# Mutating an antibody Fv against a bacterial general stress protein

The starting design is an antibody Fv that sits across a helix-and-loop stretch of its target, a bacterial general stress protein with an FMN-binding split barrel domain. Structures and effects here come from a prediction model and may not reflect real binding.

Target: MKDRQTTFDRIRALVRGIQFAMLTTESPGGLRSRPMTTLSTDEDGDLWFFVSLRSDVAMEVSQNPHVNLAYSEPDEKKFVSITGRAMIVLDADRKKALWNPMARAWFGGPEDPDLGLIKVSVREAEYWDGVTNQMVSLFEPAMAGVH

Starting design: VH: QVQLPESGPRLVKPSETLSLTCSVSGESISNSLLEWTWIRQHPGKGLEWIGNIFGNGRTNYSPSLKTRLTISIDTSKNQFYLRLNSATAADTAVYYCARSKFRIEPDTPFLLNMDVWGQGTTVTVSS VL: DIVMTQSPLSLPVTPGEPASISCRSSQSVLDYNGNIYLDWYLQKPGQSPQLLIYLASKRASGVPDRFSGSGSGTYFTLKISRVEAEDVGVYYCMQNLYTDQTFGQGTKVEIK

Computed backbone of the complex, before any changes:
């Protein structure tokens, strides 16, 4: 079984510089996706996003935490699928810590009552391997089959 | 090549509304990755941030001015505006508009800096 | 509001000499990842302000390498390794993290 910290470092490297992830949630009408900006990947491998608490995605995550994050950078041949569990986080200190200038486009400040966080805890992560033409798990033995 | 000329009346009477226009050329004002800002400079003093508007219409205002201040956008004219109600002599200043452009850099993906400025327009509030 | 305090407010220089300007913020301008949202602007005589330095230490496009910035959460320095006549003007630091962005008072650099 691979070291989970090393796997989280690889996820961080793979998604670094990719502006948007498509976050997929369950809704009554099926799966729905929208672009989300990754704020950070923390020491536990969790992925963080700002969200409007009045949004459909905030409600859907609250009702069903199972989500997917898809990162795509076709020019670099980077494709990543992250399976995780999402939760809404309202912690004021965390919102202030993650605050950045782009958030000014949607929120009045870290104390905005509409400002929430989505934390995605990673359960599976896969990346596209152009050599074998398949998605390869980062949580399972590498493509070389060593373990 | 992006230019931001400011325009409007140079003399405003006390209690009237100070109104300015920033005309944007060389770029679409509705680009959602752009922040449009008003800055002023009182005679012999430094720079003061007034407020901004994003291409999506969201505004943020200086706390000291927010009860009198409106910033708006007209995408069809490629312009954004400053309205400051109930002008006083303390509002006498040079007014600048500025643009911030979103940039993504490794380890600092959320970067907005005022990299283009208008030439400034002087507004005097006097009887 | 975050108060930005510059020192000195007036800095007479001789061309070819180094110059140093400091800026102090009343609160940290760091985010969770350690990014420092501190910009430096120059307003040359009779001109609009122009961006020199962003993220405390990065030079804007077209800015000569004689300009450098450094700092930590509340204390920042702009240095000019060899002042040229074109460098005269008023230098402003600005915090660019929070919505109510704030400038320092300005430092006037002039040839003595």
């Amino acid at each position: 079984m691979k070291d989970r910290q090393t796997t989280f470092d690889r996820i961080r490297a793979l998604v670094r510089g990719i502006q948007f992830a498509m976050l997929t949630t369950e809704s009554p009408g099926g799966l729905r996706s929208r672009p989300m900006t990754t704020l950070s990947t923390d020491e536990d491998g969790d992925l963080w996003f700002f969200v409007s608490l009045r949004s459909d995605v905030a409600m859907e995550v609250s009702q069903n935490p199972h989500v997917n994050l898809a990162y795509s950078e076709p020019d670099e041949k980077k494709f990543v699928s992250i399976t995780g569990r999402a939760m809404i986080v309202l912690d004021a200190d965390r919102k202030k810590a993650l605050w950045n200038p782009m958030a000014r486009a949607w929120f009045g400040g870290p104390e905005d009552p509409d400002l929430g966080l989505i934390k995605v805890s990673v359960r599976e992560a896969e990346y596209w391997d152009g050599v074998t033409n398949q998605m390869v798990s980062l949580f399972e033995p590498a493509m070389a089959g060593v373990h | 090549q992006v230019q931001l000329p400011e325009s409007g009346p140079r003399l405003v009477k006390p209690s009237e509304t100070l109104s300015l226009t920033c005309s944007v050329s060389g770029e679409s004002i509705s680009n959602s990755l752009l922040e449009w800002t008003w800055i002023r400079q009182h005679p012999g003093k430094g720079l003061e941030w007034i407020g901004n508007i994003f291409g999506n219409g969201r505004t943020n205002y200086s706390p000291s001015l927010k009860t009198r201040l409106t910033i708006s956008i007209d995408t069809s004219k490629n312009q954004f505006y400053l309205r400051l109600n109930s002008a006083t002599a303390a509002d006498t200043a040079v007014y600048y508009c500025a643009r911030s452009k979103f940039r993504i850099e490794p380890d600092t993906p959320f970067l907005l800096n005022m990299d283009v400025w208008g030439q400034g327009t002087t507004v005097t509030v006097s009887s | 509001d975050i108060v930005m305090t510059q020192s000195p407010l007036s800095l007479p220089v001789t061309p070819g000499e180094p110059a140093s300007i400091s800026c102090r913020s009343s609160q940290s301008v760091l985010d969770y990842n350690g990014n420092i949202y501190l910009d430096w602007y120059l307003q040359k005589p009779g001109q609009s302000p122009q961006l020199l330095i962003y993220l405390a230490s990065k030079r804007a496009s077209g800015v000569p390498d004689r300009f450098s910035g450094s700092g930590s959460g509340t204390y920042f320095t702009l240095k000019i390794s060899r002042v040229e006549a074109e460098d005269v003007g008023v230098y402003y630091c600005m915090q660019n993290l929070y919505t109510d962005q704030t400038f320092g008072q300005g430092t006037k650099v002039e040839i003595k």

Numbering runs sequentially along each chain. Antibody residues are marked VH or VL; unmarked residues are the target's.

Arg104 is central, forming a salt bridge with VH Glu35 and hydrogen bonds with VH Asn60 and VL Asn96. CDR-H2 covers Ala105 to Phe107, while CDR-H3 reaches from Pro101 and Met102 to Gln19 and Arg16. CDR-L1 meets Ala97 and Leu98, and CDR-L3 lies along Trp99 and Pro110. This is the first working design.

## VH asparagine 60 to histidine, VL glutamine 101 to leucine

Problem: Make a call on this mutant: keep, cut, or indifferent?

Solution: Keep; predicted binding improves. In CDR-H2, VH His60 preserves the hydrogen bond to the Arg104 backbone, while VL Leu101 in CDR-L3 largely withdraws from that residue. New hydrogen bonds, from VH Arg58 to Trp106 and VL Leu97 to Arg104, suggest better seating. Both mutations enter the working design.

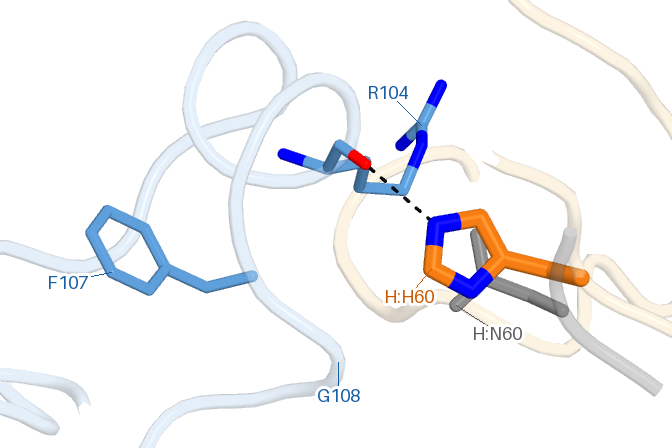
VH asparagine 60 to histidine near Arg104 and Phe107, with the old side chain gray, the new one orange and target residues blue. Here and below, any dashes link polar atoms that lie close in one sampled model; the text goes by what most predictions agree on, which may be fewer bonds.

## VH arginine 58 to isoleucine, VH phenylalanine 102 to tryptophan

Problem: True or false: this mutant's predicted binding differs very little from the working design's.

Solution: False; predicted binding deteriorates. Short, nonpolar VH Ile58 still touches Trp106 but loses Ala105, Phe107 and the hydrogen bond. In CDR-H3, VH Trp102 adds Ala105, yet VH Phe110 loses Thr37, Asn100 and Met102, perhaps displaced by the larger ring.

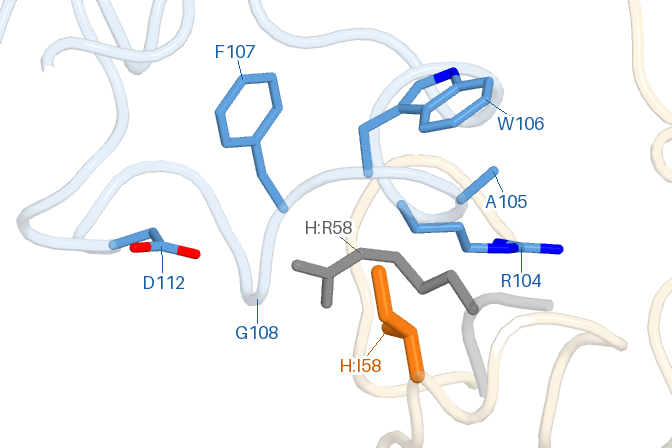
VH arginine 58 to isoleucine near Ala105, Trp106 and Phe107.

## VH phenylalanine 110 to tryptophan, VL aspartate 100 to proline

Problem: Does this mutant retain, exceed, or fall short of the working design's predicted binding?

Solution: It retains it. VH Trp110 in CDR-H3 keeps Thr37, Asn100 and Met102 and trades Leu39 for Gln19, so this patch appears to accept a larger aromatic. VL position 100 makes no lasting contact either way. Neither mutation is kept.

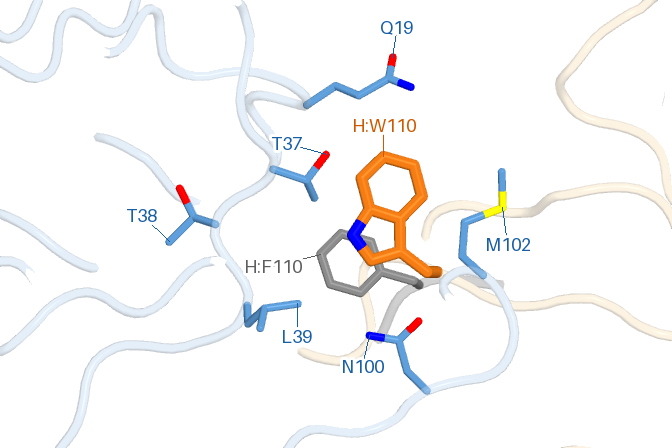
VH phenylalanine 110 to tryptophan near Gln19, Thr37 and Met102.

## VH isoleucine 104 to tryptophan, VL asparagine 33 to histidine

Problem: Rate this mutant: helps, hurts, or neutral?

Solution: It helps predicted binding. The broad ring of VH Trp104 in CDR-H3 covers Ile18 as well as Gly17 and Gln19. VL His33 turns an idle CDR-L1 position into one that hydrogen-bonds to the Leu39 backbone and touches Ser40. Either may contribute, and both carry forward.

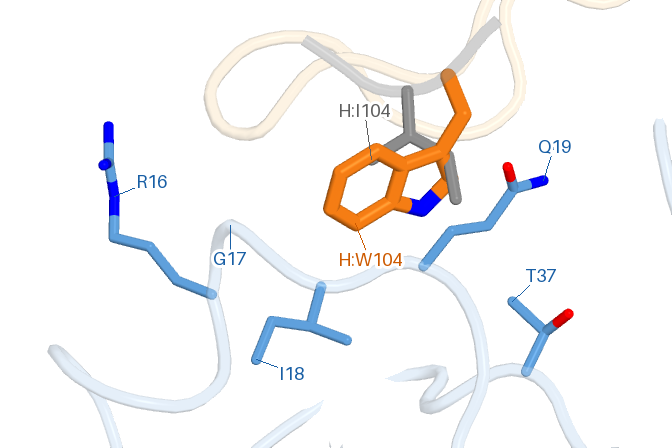
VH isoleucine 104 to tryptophan near Gly17, Ile18 and Gln19.

## VH phenylalanine 102 to tyrosine, VH aspartate 107 to tyrosine

Problem: What is your call: keep, cut, or indifferent?

Solution: Cut; predicted binding worsens. VH Tyr102 gains hydrogen bonds to Arg104 and the Pro101 backbone. Further along CDR-H3, however, neutral VH Tyr107 merely leans against Arg16, and the lost salt bridge may outweigh those gains.

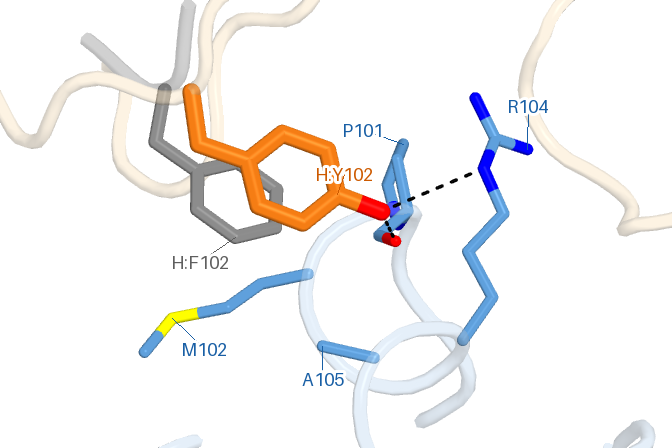
VH phenylalanine 102 to tyrosine near Pro101, Met102 and Arg104.

## VH arginine 58 to lysine, VL asparagine 96 to glycine

Problem: True or false: these mutations barely change predicted binding.

Solution: False; predicted binding deteriorates sharply. VH Lys58 loses Phe107, the Trp106 hydrogen bond and the salt bridge that arginine now makes with Asp112. VL Gly96 keeps its backbone bond to Arg104, but glycine's flexibility may loosen CDR-L3. This mutant cannot separate the two effects.

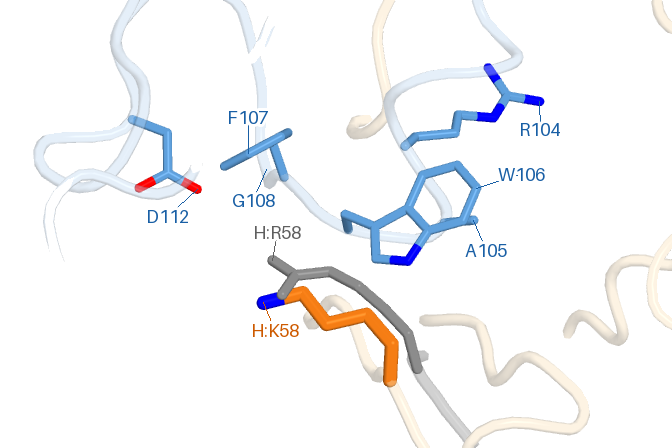
VH arginine 58 to lysine near Trp106, Phe107 and Asp112.

## VH phenylalanine 102 to valine, VH phenylalanine 110 to leucine

Problem: Determine whether this mutant retains, exceeds, or falls short of the working design's predicted binding.

Solution: It falls far short. VH Val102 no longer reaches Met102, and VH Leu110 gives up Thr37, Leu39 and Asn100, touching only Gln19 and Met102. Removing both rings probably leaves the surface around that methionine poorly covered.

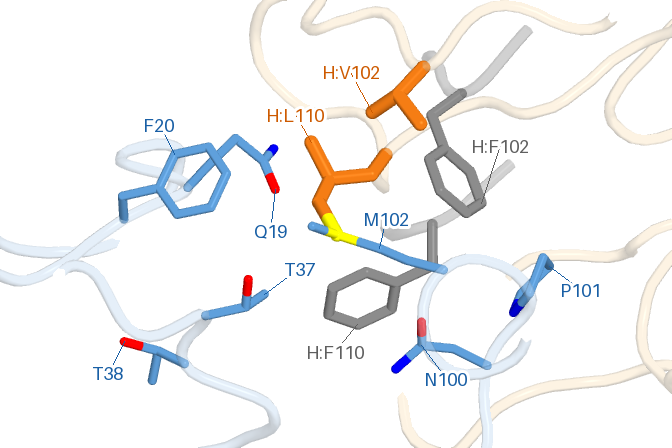
VH phenylalanines 102 to valine and 110 to leucine near Thr37, Asn100 and Met102.

## VH phenylalanine 102 to valine, VL asparagine 96 to methionine

Problem: Do these mutations help, hurt, or prove neutral?

Solution: They hurt predicted binding. VH Val102 does reach Met102 this time, but VL Met96 loses the backbone bond to Arg104 and only grazes it and Pro101. A long nonpolar chain may fit poorly beside this charged residue.

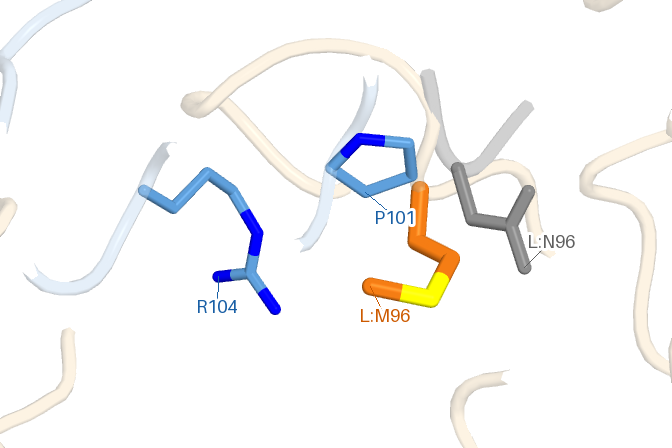
VL asparagine 96 to methionine near Pro101 and Arg104.

## VH leucine 112 to arginine, VL tyrosine 98 to phenylalanine

Problem: Keep, cut, or indifferent?

Solution: Cut; predicted binding worsens greatly, and the Fv shifts on the target. VH Arg112 in CDR-H3 leaves Pro101, whose nonpolar ring offers a charge nothing. VL Phe98 in CDR-L3 leaves Trp99 and Pro110, which could reflect either the shift or its missing hydroxyl.

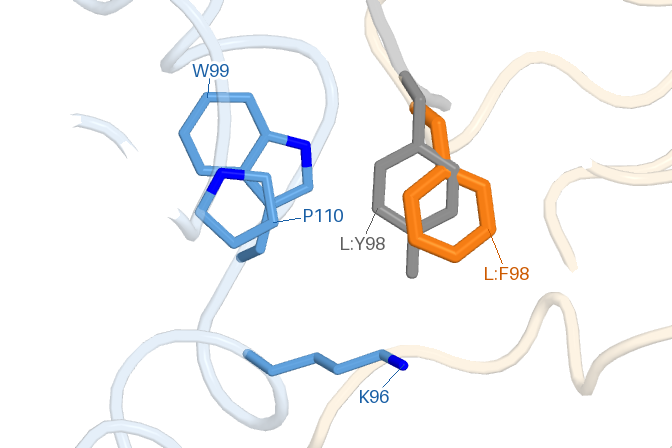
VL tyrosine 98 to phenylalanine near Trp99 and Pro110.

## VH aspartate 107 to asparagine, VH leucine 112 to glutamate

Problem: True or false: predicted binding stays close to the working design's.

Solution: False; predicted binding declines. VH Asn107 has aspartate's shape without its charge and lets go of Arg16. VH Glu112 loses Pro101, as arginine did, suggesting that neither charge suits that spot.

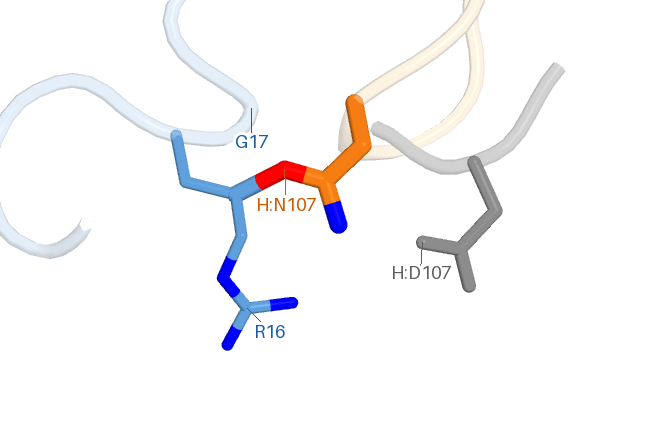
VH aspartate 107 to asparagine near Arg16 and Gly17.

## VL leucine 97 to aspartate, VL tyrosine 98 to aspartate

Problem: Is the working design's predicted binding retained, exceeded, or missed?

Solution: The mutant falls short. VL Asp97 loses the backbone bond to Trp99 and most of leucine's contact, while VL Asp98 abandons Trp99 and Pro110. Small charged groups are probably poor partners for these rings.

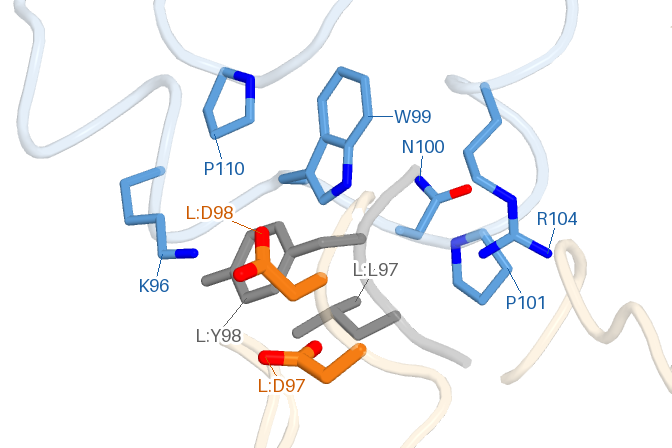
VL leucine 97 and tyrosine 98 to aspartate near Trp99, Asn100 and Pro110.

## VH asparagine 56 to valine, VH arginine 58 to isoleucine

Problem: Rate this pair: helps, hurts, or neutral?

Solution: It badly hurts predicted binding. Both new CDR-H2 side chains touch only Trp106. The hydrogen bonds to the Ala105 and Trp106 backbones and the Asp112 salt bridge vanish, and nonpolar contact apparently cannot replace them.

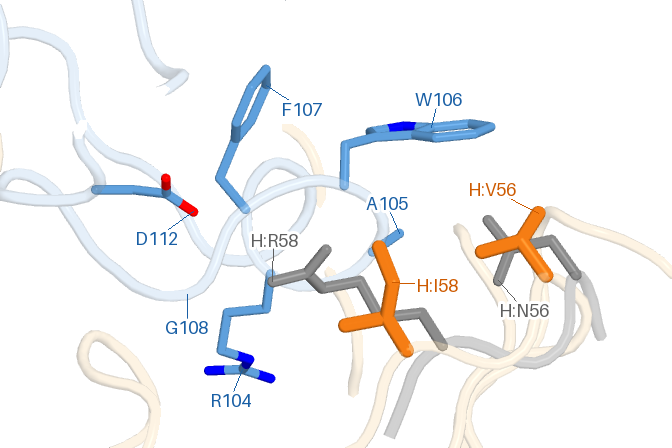
VH asparagine 56 to valine and arginine 58 to isoleucine near Ala105, Trp106 and Asp112.

## VH glycine 57 to arginine, VH leucine 112 to valine

Problem: Make your call: keep, cut, or indifferent?

Solution: Keep; predicted binding improves. VH Val112 stays against Pro101, and VH Phe102 gains contact with Arg104. VH Arg57 in CDR-H2, like the glycine, has no lasting target partner, so contacts explain little of the gain. Both mutations join the working design.

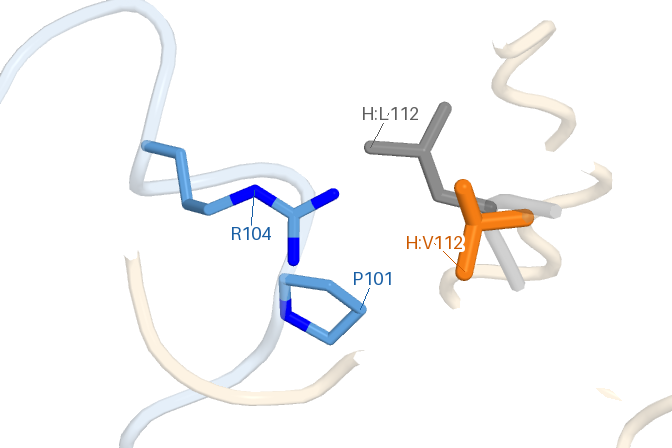
VH leucine 112 to valine near Pro101 and Arg104.

## VH tryptophan 104 to tyrosine, VL leucine 97 to glutamine

Problem: True or false: this pair changes predicted binding very little.

Solution: False; predicted binding deteriorates. VH Tyr104 covers the same residues as tryptophan, though with a smaller ring. VL Gln97 hydrogen-bonds to Trp99 but loses Asn100 and the backbone bond to Arg104, and VL Gln27 releases Lys96. Either mutation may be responsible.

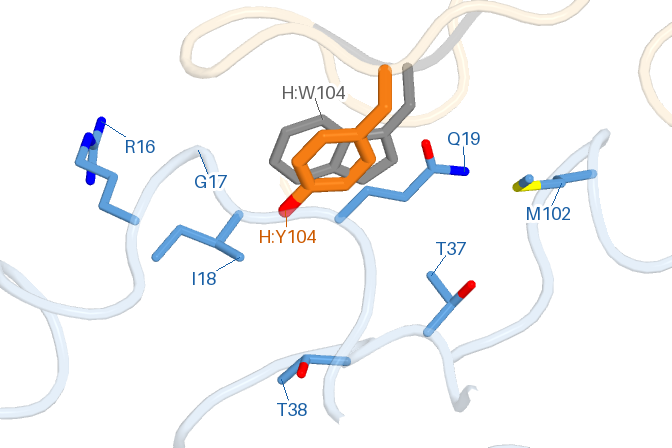
VH tryptophan 104 to tyrosine near Gly17, Ile18 and Gln19.

## VH arginine 58 to lysine, VH phenylalanine 110 to tryptophan

Problem: Does this mutant retain, exceed, or fall short of the working design's predicted binding?

Solution: It retains it. VH Lys58 still lies along Ala105 to Phe107, without arginine's hydrogen bond or salt bridge. VH Trp110 loses Thr37 but hydrogen-bonds to Asn100, which might compensate. The working design stands.

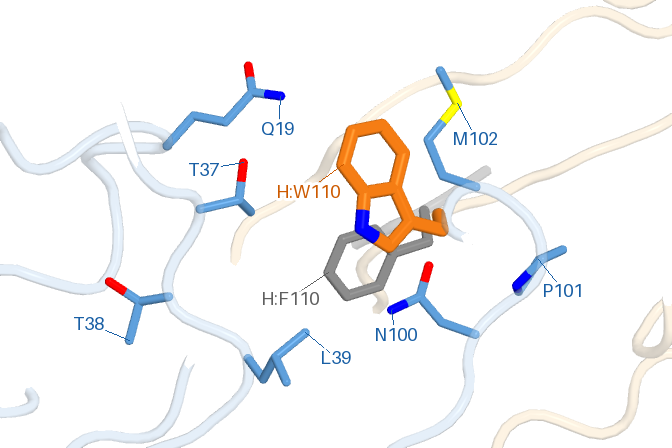
VH phenylalanine 110 to tryptophan near Thr37, Asn100 and Met102.

## VH glycine 55 to alanine, VH arginine 58 to lysine

Problem: Rate these mutations: helps, hurts, or neutral?

Solution: Neutral for predicted binding, so neither is kept. VH Ala55 in CDR-H2 stays off the target, and VH Lys58 again spans Ala105 to Phe107. Arginine's polar bonds therefore seem dispensable, which points toward VL Gly96 in the earlier sharp drop.

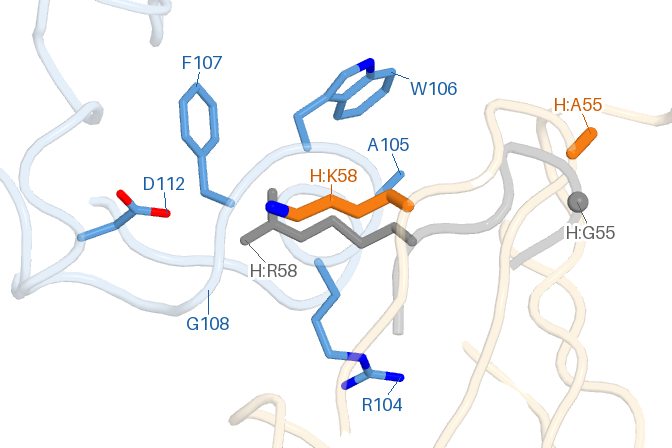
VH glycine 55 to alanine and arginine 58 to lysine near Ala105, Trp106 and Phe107.

## VH phenylalanine 110 to methionine, VL glutamine 27 to tyrosine

Problem: Your call: keep, cut, or indifferent?

Solution: Cut; predicted binding worsens. Flexible VH Met110 holds only Met102, losing the ring's contacts with Thr37, Asn100 and Pro101. In CDR-L1, VL Tyr27 gives up the hydrogen bond to Lys96. Both losses may matter.

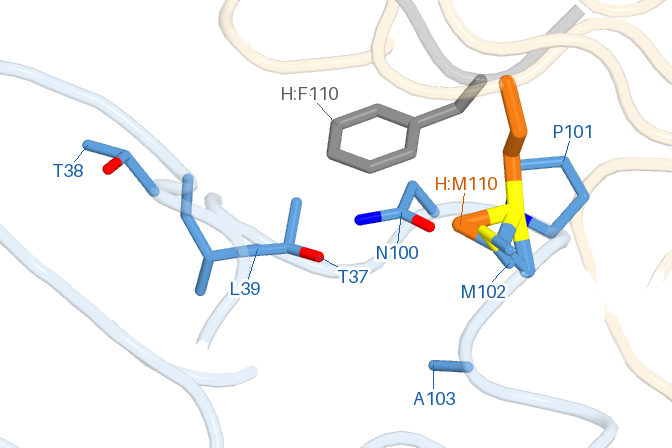
VH phenylalanine 110 to methionine near Thr37, Asn100 and Met102.

## The final design and what the target wants

The best design carries VH Arg57, His60, Trp104 and Val112 with VL His33 and Leu101. Its predicted binding is far better than the start's, and its interface is modelled with confidence.

Final design: VH: QVQLPESGPRLVKPSETLSLTCSVSGESISNSLLEWTWIRQHPGKGLEWIGNIFGNRRTHYSPSLKTRLTISIDTSKNQFYLRLNSATAADTAVYYCARSKFRWEPDTPFLVNMDVWGQGTTVTVSS VL: DIVMTQSPLSLPVTPGEPASISCRSSQSVLDYHGNIYLDWYLQKPGQSPQLLIYLASKRASGVPDRFSGSGSGTYFTLKISRVEAEDVGVYYCMQNLYTDLTFGQGTKVEIK

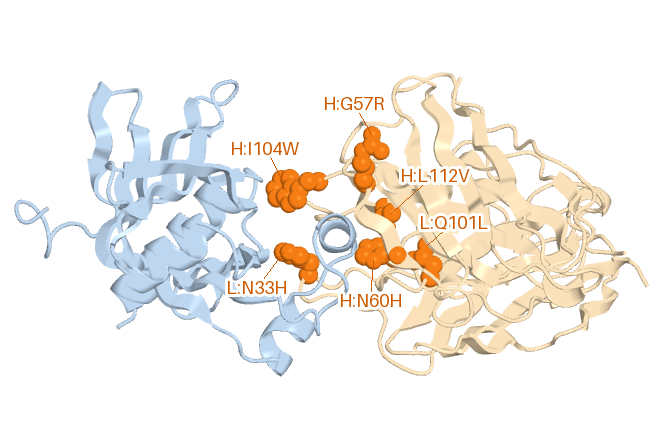
The final complex, with the target pale blue, the binder pale orange and side chains changed from the start as orange spheres.

Mutations came in pairs, so preferences at single positions are inferences. The predictions favor surrounding Arg104 with polar partners: VH Glu35, VH His60 and VL Asn96. Nearby, they favor VH Asn56 for the Ala105 backbone and a long, basic arginine or lysine at VH 58.

Around Pro101 and Met102 they favor phenylalanine at VH 102, phenylalanine or tryptophan at VH 110, and a nonpolar residue such as valine at VH 112. VL Leu97 and VL Tyr98 suit Trp99. At the edges, they favor VH Trp104 over Gly17 to Gln19, acidic VH Asp107 at Arg16, and hydrogen bonds from VL His33 to Leu39 and VL Gln27 to Lys96.

The predictions argue against placing charges beside Pro101 or Trp99, replacing the CDR-H3 phenylalanines with nonaromatic side chains, substituting VL Asn96, neutralizing VH Asp107, or swapping the polar contacts of CDR-H2 for short nonpolar ones.